A protein surface crowded with arginine and lysine poses a double chemical problem: each side chain ends in a positive charge that needs water or a polar partner, yet reaches it through a greasy stem. The target here, the CRISPR-associated endoribonuclease Cas2 from Termititenax, presented such a surface, largely on helices, to an antibody Fv.

Target sequence: MGWFLVCFDLPTNNKKERRNAYRFRRHLLKQGYSMVQQSIYSRSYYNAERAEQFIKDIKVSAPTDGNIQMLTLTEQQWQQIVHIGNSGYQNSKYKQEPAQPTTKQIAFW

Starting Fv: VH: EVQLVESGGGLVQPGGSLRLSCEASEITLSNYYINWVRQAPGKGLEWVSIITNGGTIYYADSVKGRFTISRDNSKNTMYLQMNSLRAEDTAVYYCARAVVYSEIDFWGQGTLVTVSS VL: QSVLTQPPSVSAAPGQKVTISCSGSSSNIEEGFVSWYQQLPGTAPKLLIYDDSDRPSGIPDRFSGSKSGTSATLGITGLQTGDEADYYCGTAGDDGISDVFGGGTKLTVL

A model of the two together, with the target as the first chain:
Amino acid sequence: MGWFLVCFDLPTNNKKERRNAYRFRRHLLKQGYSMVQQSIYSRSYYNAERAEQFIKDIKVSAPTDGNIQMLTLTEQQWQQIVHIGNSGYQNSKYKQEPAQPTTKQIAFW
Amino acid sequence: EVQLVESGGGLVQPGGSLRLSCEASEITLSNYYINWVRQAPGKGLEWVSIITNGGTIYYADSVKGRFTISRDNSKNTMYLQMNSLRAEDTAVYYCARAVVYSEIDFWGQGTLVTVSS
Amino acid sequence: QSVLTQPPSVSAAPGQKVTISCSGSSSNIEEGFVSWYQQLPGTAPKLLIYDDSDRPSGIPDRFSGSKSGTSATLGITGLQTGDEADYYCGTAGDDGISDVFGGGTKLTVL
């Protein structure tokens, strides 16, 4: 099991750019990512085959303008993340449970 | 022409079960986000569930634990298994396509589910 | 109730103009993107406007959308009796995953 961080800096100076950034963030949420902080999203993956599929999805879905980076973390590295600052994000957006292999619904994570 | 055809609606008693189907033609369902949206008689639209092109599934809180969405790509068909049905589940159920990254852009004709005690 | 607020009904004569409002919040209407759906009597909804103001192919330009602050507006000019329908606004829910809809506006063409 492992984790992705998707970090991005997308332009939002006009309607087209705002739309593209908005649709990309919404796409990440629908693909099972959660916001860690502004412009940083995370998702667990079960195995290397699933990880390759998620990387391909980001490559296809990314807007052409701006910068996007994906970082892979082991479960240990994820558990060792140090949280500094206000608790407002820690209870709703920073903390995610890892995807668990159970029935059909979780298997798609 | 693109078509989404819902079926499986009908009359059921509270606590009963139904399975709805949405069969697509002229498109491959697994290339799109596919939603279920319902409309109670004389009421507005209510989002129910989604399956993404990658197979990730979400439900509205009102149906979570009772409804299960699934997809059979070999039949180009999406299903909604509805268990423990309640009177408030009475509605026309629409299968609705969204292009990846976009809003719902196509709706099927709907199938009526009536839950009557 | 509906996260997005629409008037329950509007009416105007054939050939006139009507506007339908959709009120929401900073997190949905202002910062997101609004769609409009037309539901003719006895039929499924049909996408009328997306991305606040864009028309899909086949939607005539007498249908227009706009947005200011936390409010979106559907404009219909040159009203026809065939425009008599329910109109819904829609946008993303606060979770970014669900869709939320207004309560609907019944347009009567007198």
């Amino acid at each position: 099991m492992g984790w992705f961080l998707v970090c991005f800096d997308l332009p939002t100076n006009n309607k087209k750019e705002r739309r593209n950034a908005y649709r990309f963030r919404r796409h990440l949420l629908k693909q099972g990512y959660s916001m860690v902080q502004q412009s940083i999203y995370s998702r667990s993956y079960y195995n290397a085959e699933r990880a390759e599929q998620f990387i391909k999805d980001i490559k296809v879905s990314a807007p052409t303008d701006g910068n996007i980076q994906m970082l892979t973390l082991t479960e240990q590295q994820w558990q060792q993340i140090v949280h500094i600052g206000n608790s407002g994000y820690q209870n709703s957006k920073y903390k995610q449970e890892p995807a668990q292999p159970t029935t059909k619904q979780i298997a798609f994570w | 022409e693109v078509q989404l055809v819902e079926s499986g609606g009908g009359l059921v008693q509270p606590g009963g079960s139904l399975r709805l189907s949405c069969e697509a033609s002229e498109i491959t369902l697994s290339n799109y986000y596919i939603n279920w949206v319902r409309q109670a008689p004389g009421k507005g639209l209510e989002w129910v569930s989604i399956i993404t092109n990658g197979g990730t599934i979400y439900y509205a809180d009102s149906v979570k634990g009772r409804f299960t969405i699934s997809r059979d790509n070999s039949k180009n068909t999406m299903y909604l298994q509805m268990n423990s049905l309640r009177a408030e589940d009475t509605a026309v159920y629409y299968c609705a396509r969204a292009v990846v990254y976009s809003e719902i852009d196509f709706w099927g004709q709907g199938t009526l589910v009536t839950v009557s005690s | 109730q509906s996260v997005l607020t629409q008037p329950p009904s509007v009416s105007a004569a054939p050939g006139q103009k009507v506007t339908i409002s959709c009120s929401g919040s900073s997190s949905n209407i202002e910062e997101g993107f609004v769609s409009w759906y037309q539901q003719l009597p006895g039929t499924a909804p049909k996408l009328l406007i997306y991305d606040d103001s864009d028309r899909p192919s086949g939607i005539p330009d007498r249908f227009s959308g706009s947005k200011s602050g936390t409010s979106a507006t559907l404009g219909i000019t040159g009203l026809q009796t065939g425009d008599e329908a329910d109109y819904y606004c829609g946008t993303a829910g606060d979770d970014g995953i669900s869709d939320v809809f207004g309560g609907g506006t019944k347009l009567t063409v007198l």

All structures and rankings came from computation, and no affinity was measured. The prefixes H: and L: mark the binder's heavy and light chains, each numbered sequentially, and unprefixed residues belong to the target.

At the start, light-chain aspartates paired with Lys15, Arg19, Arg23 and Arg26, while heavy-chain residues gathered around His27, Lys30 and Gln31. Each variant was built on, and compared with, the best design so far, called the working design.

The first variant combined H:threonine 56 to tyrosine with H:tyrosine 101 to serine, and ranked far lower. In CDR-H2, H:Thr56 had only grazed Lys30, Gln31 and Arg43; in CDR-H3, H:Tyr101 had lain against Arg23, His27 and Ser61. No reliable binding pose emerged, and the two mutations could not be judged separately.

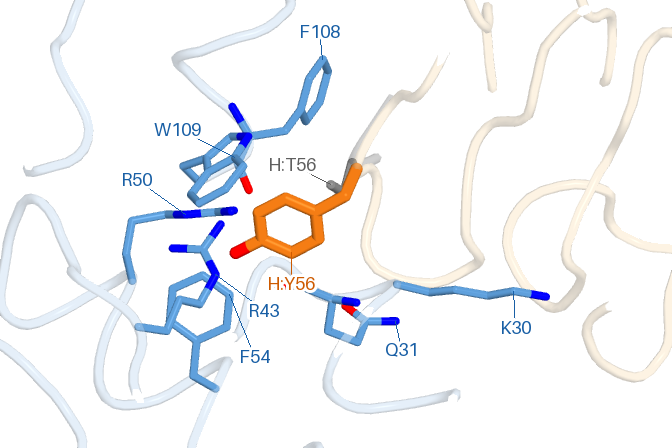
H:threonine 56 to tyrosine is overlaid on the earlier pose near Lys30, Gln31 and Arg43, with the old side chain gray, the new one orange and target residues blue. Throughout, dashed lines are the polar contacts of just the one model drawn; the discussion ignores those that don't recur across predictions.

Pairing H:tyrosine 58 to glycine with L:aspartate 51 to phenylalanine was expected to reduce affinity sharply. H:Tyr58 had packed against Lys30 and hydrogen-bonded to the backbone of Leu29 and Gly32, while L:Asp51 in CDR-L2 had formed salt bridges with Arg19 and Arg23. Losing either the ring or the charge could explain why the complex became uncertain.

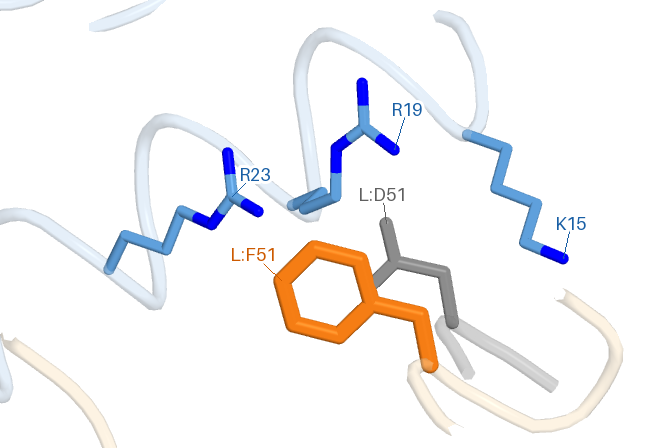
L:aspartate 51 to phenylalanine is shown with Lys15, Arg19 and Arg23.

H:tyrosine 33 to tryptophan, in CDR-H1, ranked far lower. The tyrosine had hydrogen-bonded to His27 and Gln31 and rested against Lys30. Tryptophan is larger and lacks the hydroxyl, so it probably fitted this polar niche poorly, although no dependable pose was available to confirm that.

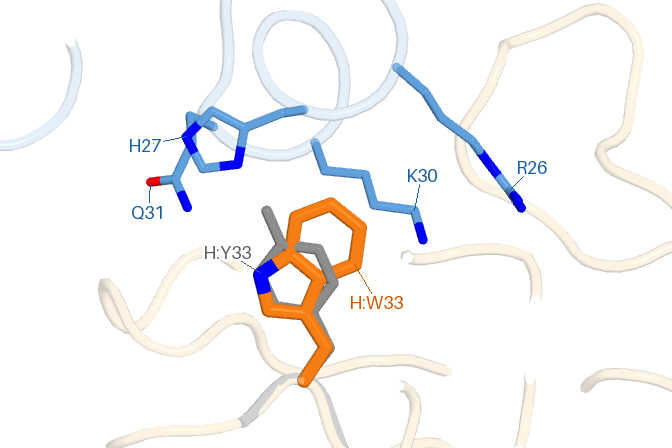
H:tyrosine 33 to tryptophan is overlaid on the earlier pose near His27, Lys30 and Gln31.

With L:aspartate 54 to tryptophan, predicted affinity fell steeply. A salt bridge from CDR-L2 to Lys15 was traded for a bulky, neutral ring, and the Fv could no longer be placed with confidence. The lost charge, the added bulk or both may have been responsible.

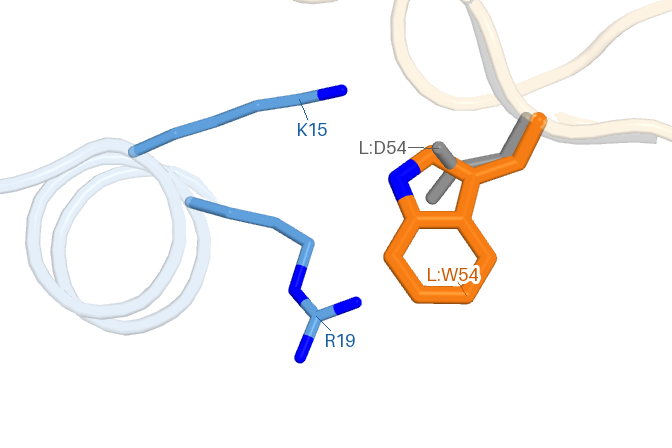
L:aspartate 54 to tryptophan is overlaid on the earlier pose near Lys15 and Arg19.

H:glycine 54 to threonine together with H:valine 100 to proline ranked far higher and became the working design. The glycine had scarcely reached the target. In a shifted pose, H:Thr54 hydrogen-bonded to Gln31, made a backbone hydrogen bond with Arg50, and packed against Gln53, Phe54 and Asp57. Threonine's hydroxyl and methyl plausibly suited this mixed patch. H:Pro100, like the valine, only brushed His27, but it may have stiffened CDR-H3, so the credit could not be divided.

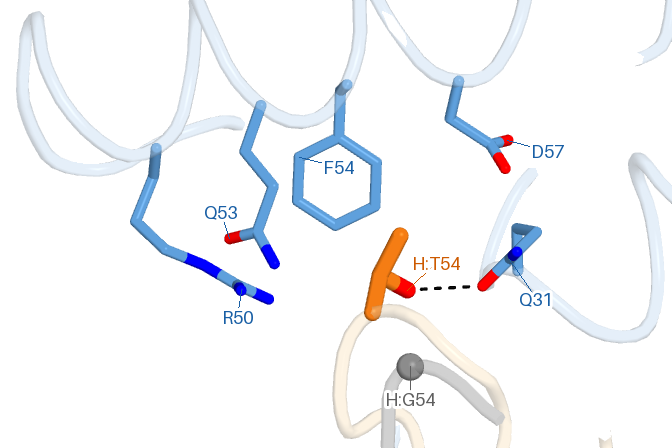
H:glycine 54 to threonine is shown with Gln31, Arg50, Gln53, Phe54 and Asp57.

On its own, H:tyrosine 101 to serine was expected to enhance affinity, and it was carried forward. Serine kept only the packing against Arg23, giving up His27, Ser61 and a backbone hydrogen bond. These losses did not explain the gain, though they suggested that the ring was dispensable. The first variant's collapse may therefore have reflected H:Tyr56 or the different background.

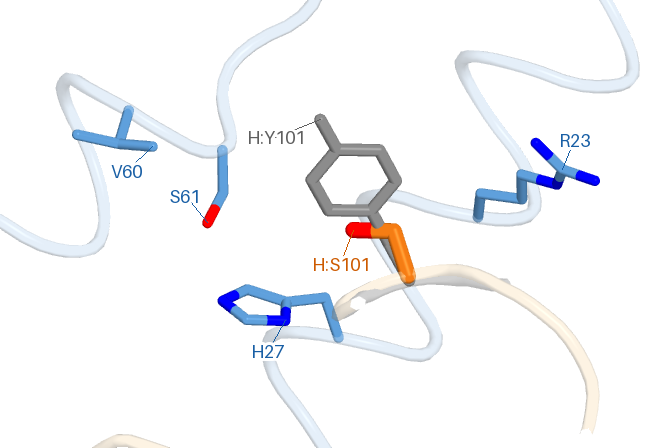
H:tyrosine 101 to serine is shown with Arg23, His27 and Ser61.

In CDR-L3, L:alanine 92 to valine with L:aspartate 94 to tryptophan ranked lower. Alanine had packed against Arg26, whereas valine hardly touched it, and tryptophan found no lasting contact where aspartate had grazed Tyr94. The backbone hydrogen bonds from L:Gly96 and L:Ser98 to Arg26 also disappeared, suggesting that the added bulk had disturbed the loop.

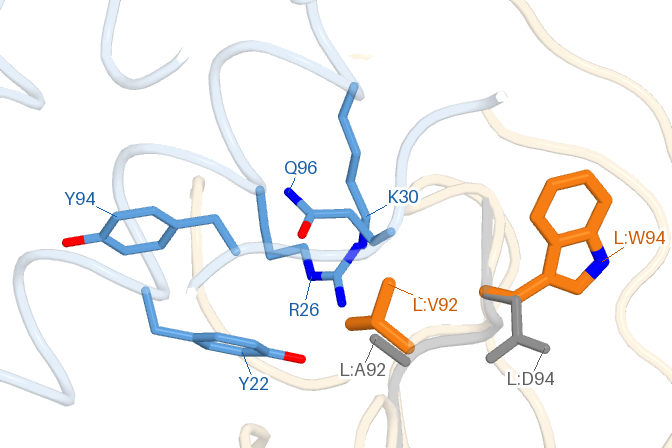
L:alanine 92 to valine and L:aspartate 94 to tryptophan are shown with Tyr22, Arg26, Lys30 and Tyr94.

A lower rank followed H:serine 101 to tyrosine combined with H:serine 102 to glycine. The restored ring lay against His27 and Ser61 instead of Arg23, while position 102 remained marginal to the interface. This agreed with the earlier preference for serine over tyrosine, although glycine might also have loosened CDR-H3.

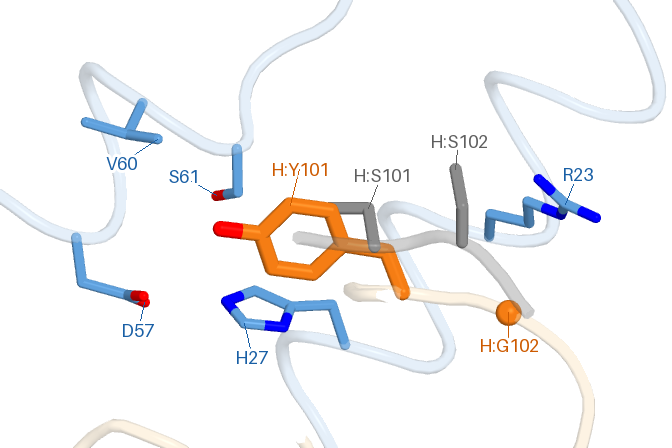
H:serine 101 to tyrosine and H:serine 102 to glycine are shown with Arg23, His27 and Ser61.

L:aspartate 51 to glutamate was expected to reduce affinity. Glutamate preserved both salt bridges, to Arg19 and Arg23, but nearby L:Phe33 lost its packing against Lys15 and Arg18. One extra methylene may have been enough to push the surfaces slightly apart.

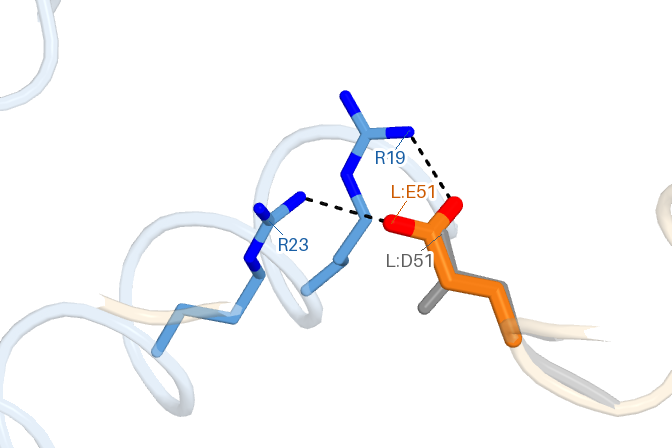
L:aspartate 51 to glutamate is shown with Arg19 and Arg23, the old binder overlaid on the new pose.

The variant carrying L:alanine 92 to glutamate and L:aspartate 94 to methionine ranked lower. Glutamate added salt bridges to Arg26 and Lys30 and a hydrogen bond to Tyr22, while methionine only skimmed Arg26. However, L:Gly96 lost its bond to Arg26, and L:Ile97 left Leu29. The new ion pairs apparently failed to repay that rearrangement, or the removal of L:Asp94 carried its own cost.

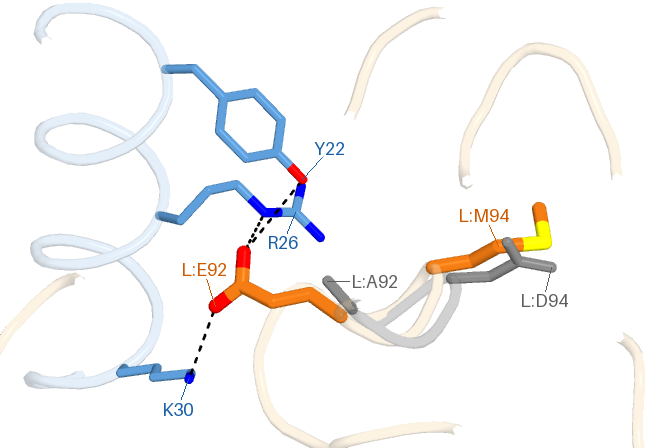
L:alanine 92 to glutamate and L:aspartate 94 to methionine are shown with Tyr22, Arg26 and Lys30, the old binder overlaid on the new pose.

H:threonine 54 to aspartate with H:threonine 56 to histidine brought a large drop in rank. Histidine kept the packing against Gln31 and added hydrogen bonds to its backbone and to Arg43. In the shifted pose, however, aspartate retained only the hydrogen bond to Gln31, losing Arg50, Gln53, Phe54 and Asp57. A carboxylate was probably ill-suited to a patch containing an aromatic ring and another acid.

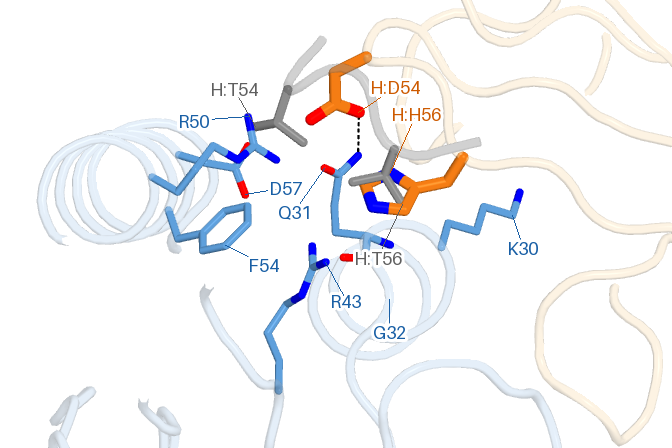
H:threonine 54 to aspartate and H:threonine 56 to histidine are shown with Gln31, Arg43, Arg50, Phe54 and Asp57.

Combining H:threonine 54 to aspartate with L:phenylalanine 33 to tyrosine was expected to weaken binding greatly. No trustworthy pose remained. In CDR-L1, the phenylalanine had lain against Lys15, Arg18, Arg19 and Tyr22, where an added hydroxyl might not have fitted. Suspicion also fell on H:Asp54, shared with the previous variant, but neither mutation was tested alone.

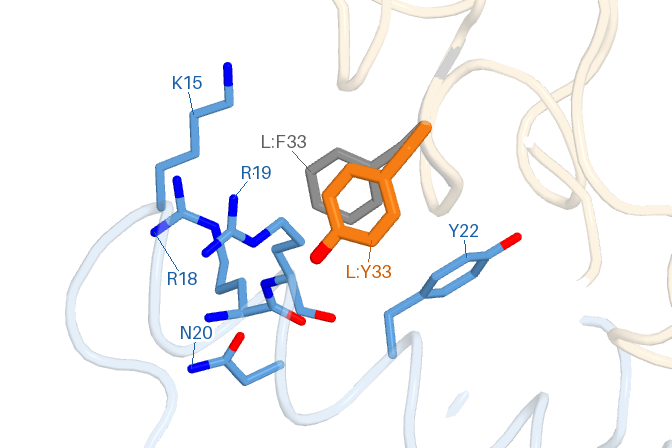
L:phenylalanine 33 to tyrosine is overlaid on the earlier pose near Lys15, Arg18, Arg19 and Tyr22.

L:isoleucine 97 to serine ranked far lower. From CDR-L3, isoleucine had covered Leu29 and Lys30; serine hardly reached the lysine. H:Ile50 and H:Thr52 also lost their packing against Lys30, and a new salt bridge to it from L:Asp99 did not compensate. This lysine seemed to need nonpolar cover for its stem more than a partner for its charge.

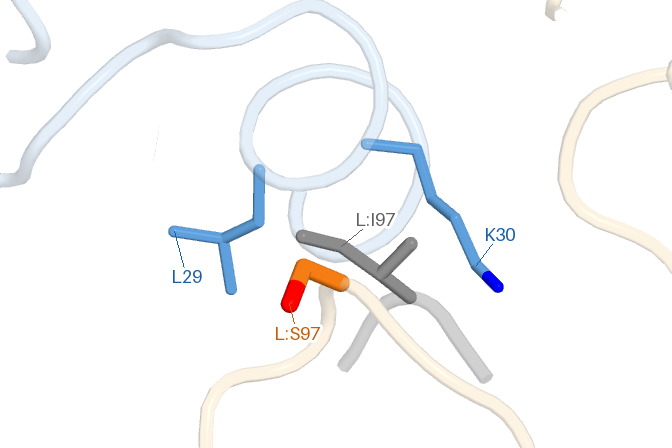
L:isoleucine 97 to serine is shown with Leu29 and Lys30.

H:threonine 52 to valine plus L:alanine 92 to proline ranked higher, giving a new working design. Valine gave up a hydrogen bond to Gln31 but stayed packed against it and Lys30. Proline added Tyr22 to alanine's contact with Arg26, and H:Thr56 gained hydrogen bonds to Arg43 and the Gln31 backbone, although L:Phe33 traded Lys15 and Arg18 for Arg23. A greasier neighbor for Lys30, a firmer CDR-L3 or both could have helped.

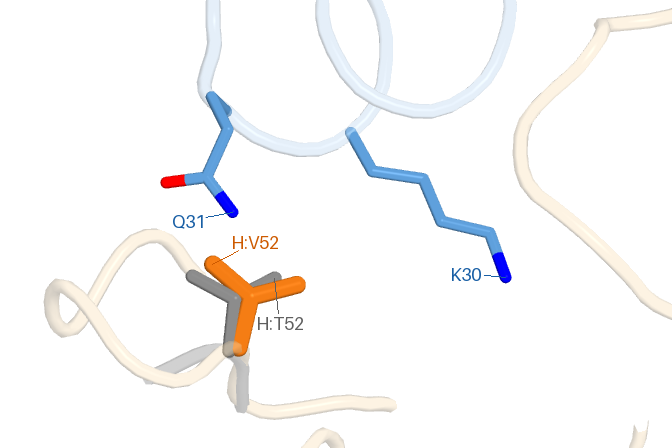
H:threonine 52 to valine is shown with Lys30 and Gln31, the old binder overlaid on the new pose.

H:serine 101 to leucine left the rank essentially unchanged, and serine was retained. Leucine kept the backbone hydrogen bond that serine now made to Arg23 and added packing against Arg23, His27 and Ser61. As with tyrosine, filling this space brought no predicted benefit.

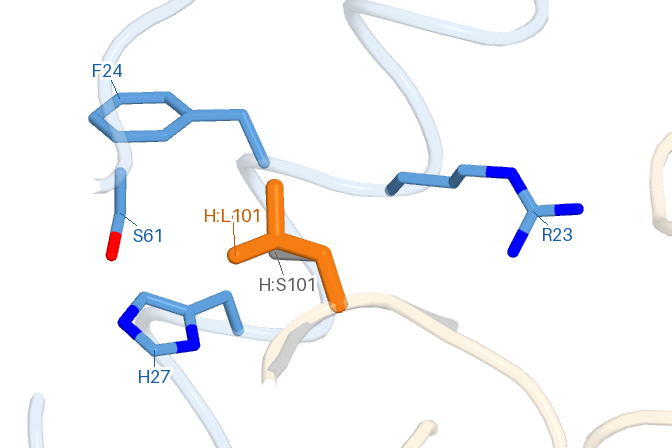
H:serine 101 to leucine is shown with Arg23, His27 and Ser61.

H:tyrosine 33 to arginine with L:aspartate 95 to serine was expected to reduce affinity severely. The tyrosine had hydrogen-bonded to His27 and packed against it and Lys30, whereas the aspartate had only grazed Leu29 and Pro98. No convincing pose was found. Repulsion between arginine and Lys30 was a plausible cause, though the pair also removed an acid facing a basic target.

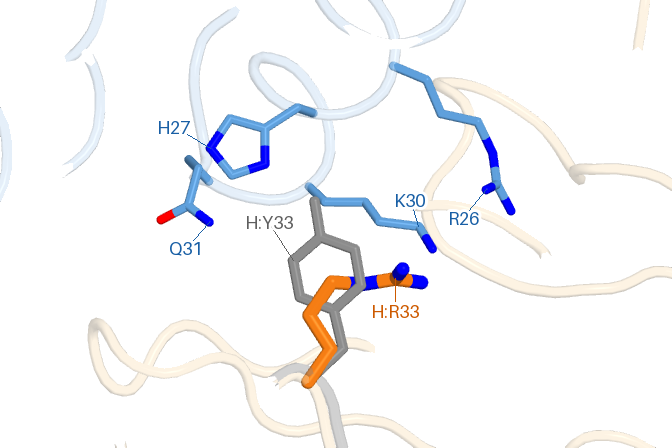
H:tyrosine 33 to arginine is overlaid on the earlier pose near Arg26, His27 and Lys30.

The best design overall carried H:Val52, H:Thr54, H:Pro100, H:Ser101 and L:Pro92. It ranked far higher than the start, with a confidently predicted interface that also reached the target's C-terminal loop, including Gln105, Ile106 and Phe108.

Final Fv: VH: EVQLVESGGGLVQPGGSLRLSCEASEITLSNYYINWVRQAPGKGLEWVSIIVNTGTIYYADSVKGRFTISRDNSKNTMYLQMNSLRAEDTAVYYCARAVPSSEIDFWGQGTLVTVSS VL: QSVLTQPPSVSAAPGQKVTISCSGSSSNIEEGFVSWYQQLPGTAPKLLIYDDSDRPSGIPDRFSGSKSGTSATLGITGLQTGDEADYYCGTPGDDGISDVFGGGTKLTVL

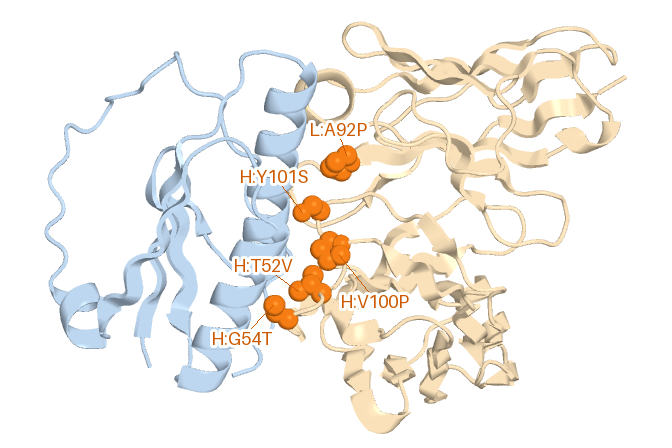
The final complex is shown with the target pale blue, the binder pale orange and the side chains that differ from the start as orange spheres.

Taken together, the predictions favored nonpolar packing around Leu29 and Lys30, supplied by L:Ile97 alongside H:Ile50, H:Val52 and H:Tyr58, with H:Tyr33 bonding to His27. Near Gln31, Phe54 and Asp57, they favored a small, neutral residue able both to pack and to hydrogen-bond, such as H:Thr54. Arg19 and Arg23 were best met by the short carboxylate of L:Asp51, with L:Phe33 alongside, and Arg26 by L:Asp99 and the backbone of a CDR-L3 containing compact L:Pro92. Serine sufficed at H:101.

The predictions disfavored tryptophan at H:33 or L:54, a longer acid at L:51 and a small polar residue at L:97. With less certainty, because these came in pairs, they also disfavored an acid at H:54, a positive charge at H:33 and replacement of L:Asp94. Additional contacts, even salt bridges, did not raise the rank when they came at the expense of the existing fit around Arg26 and Lys30.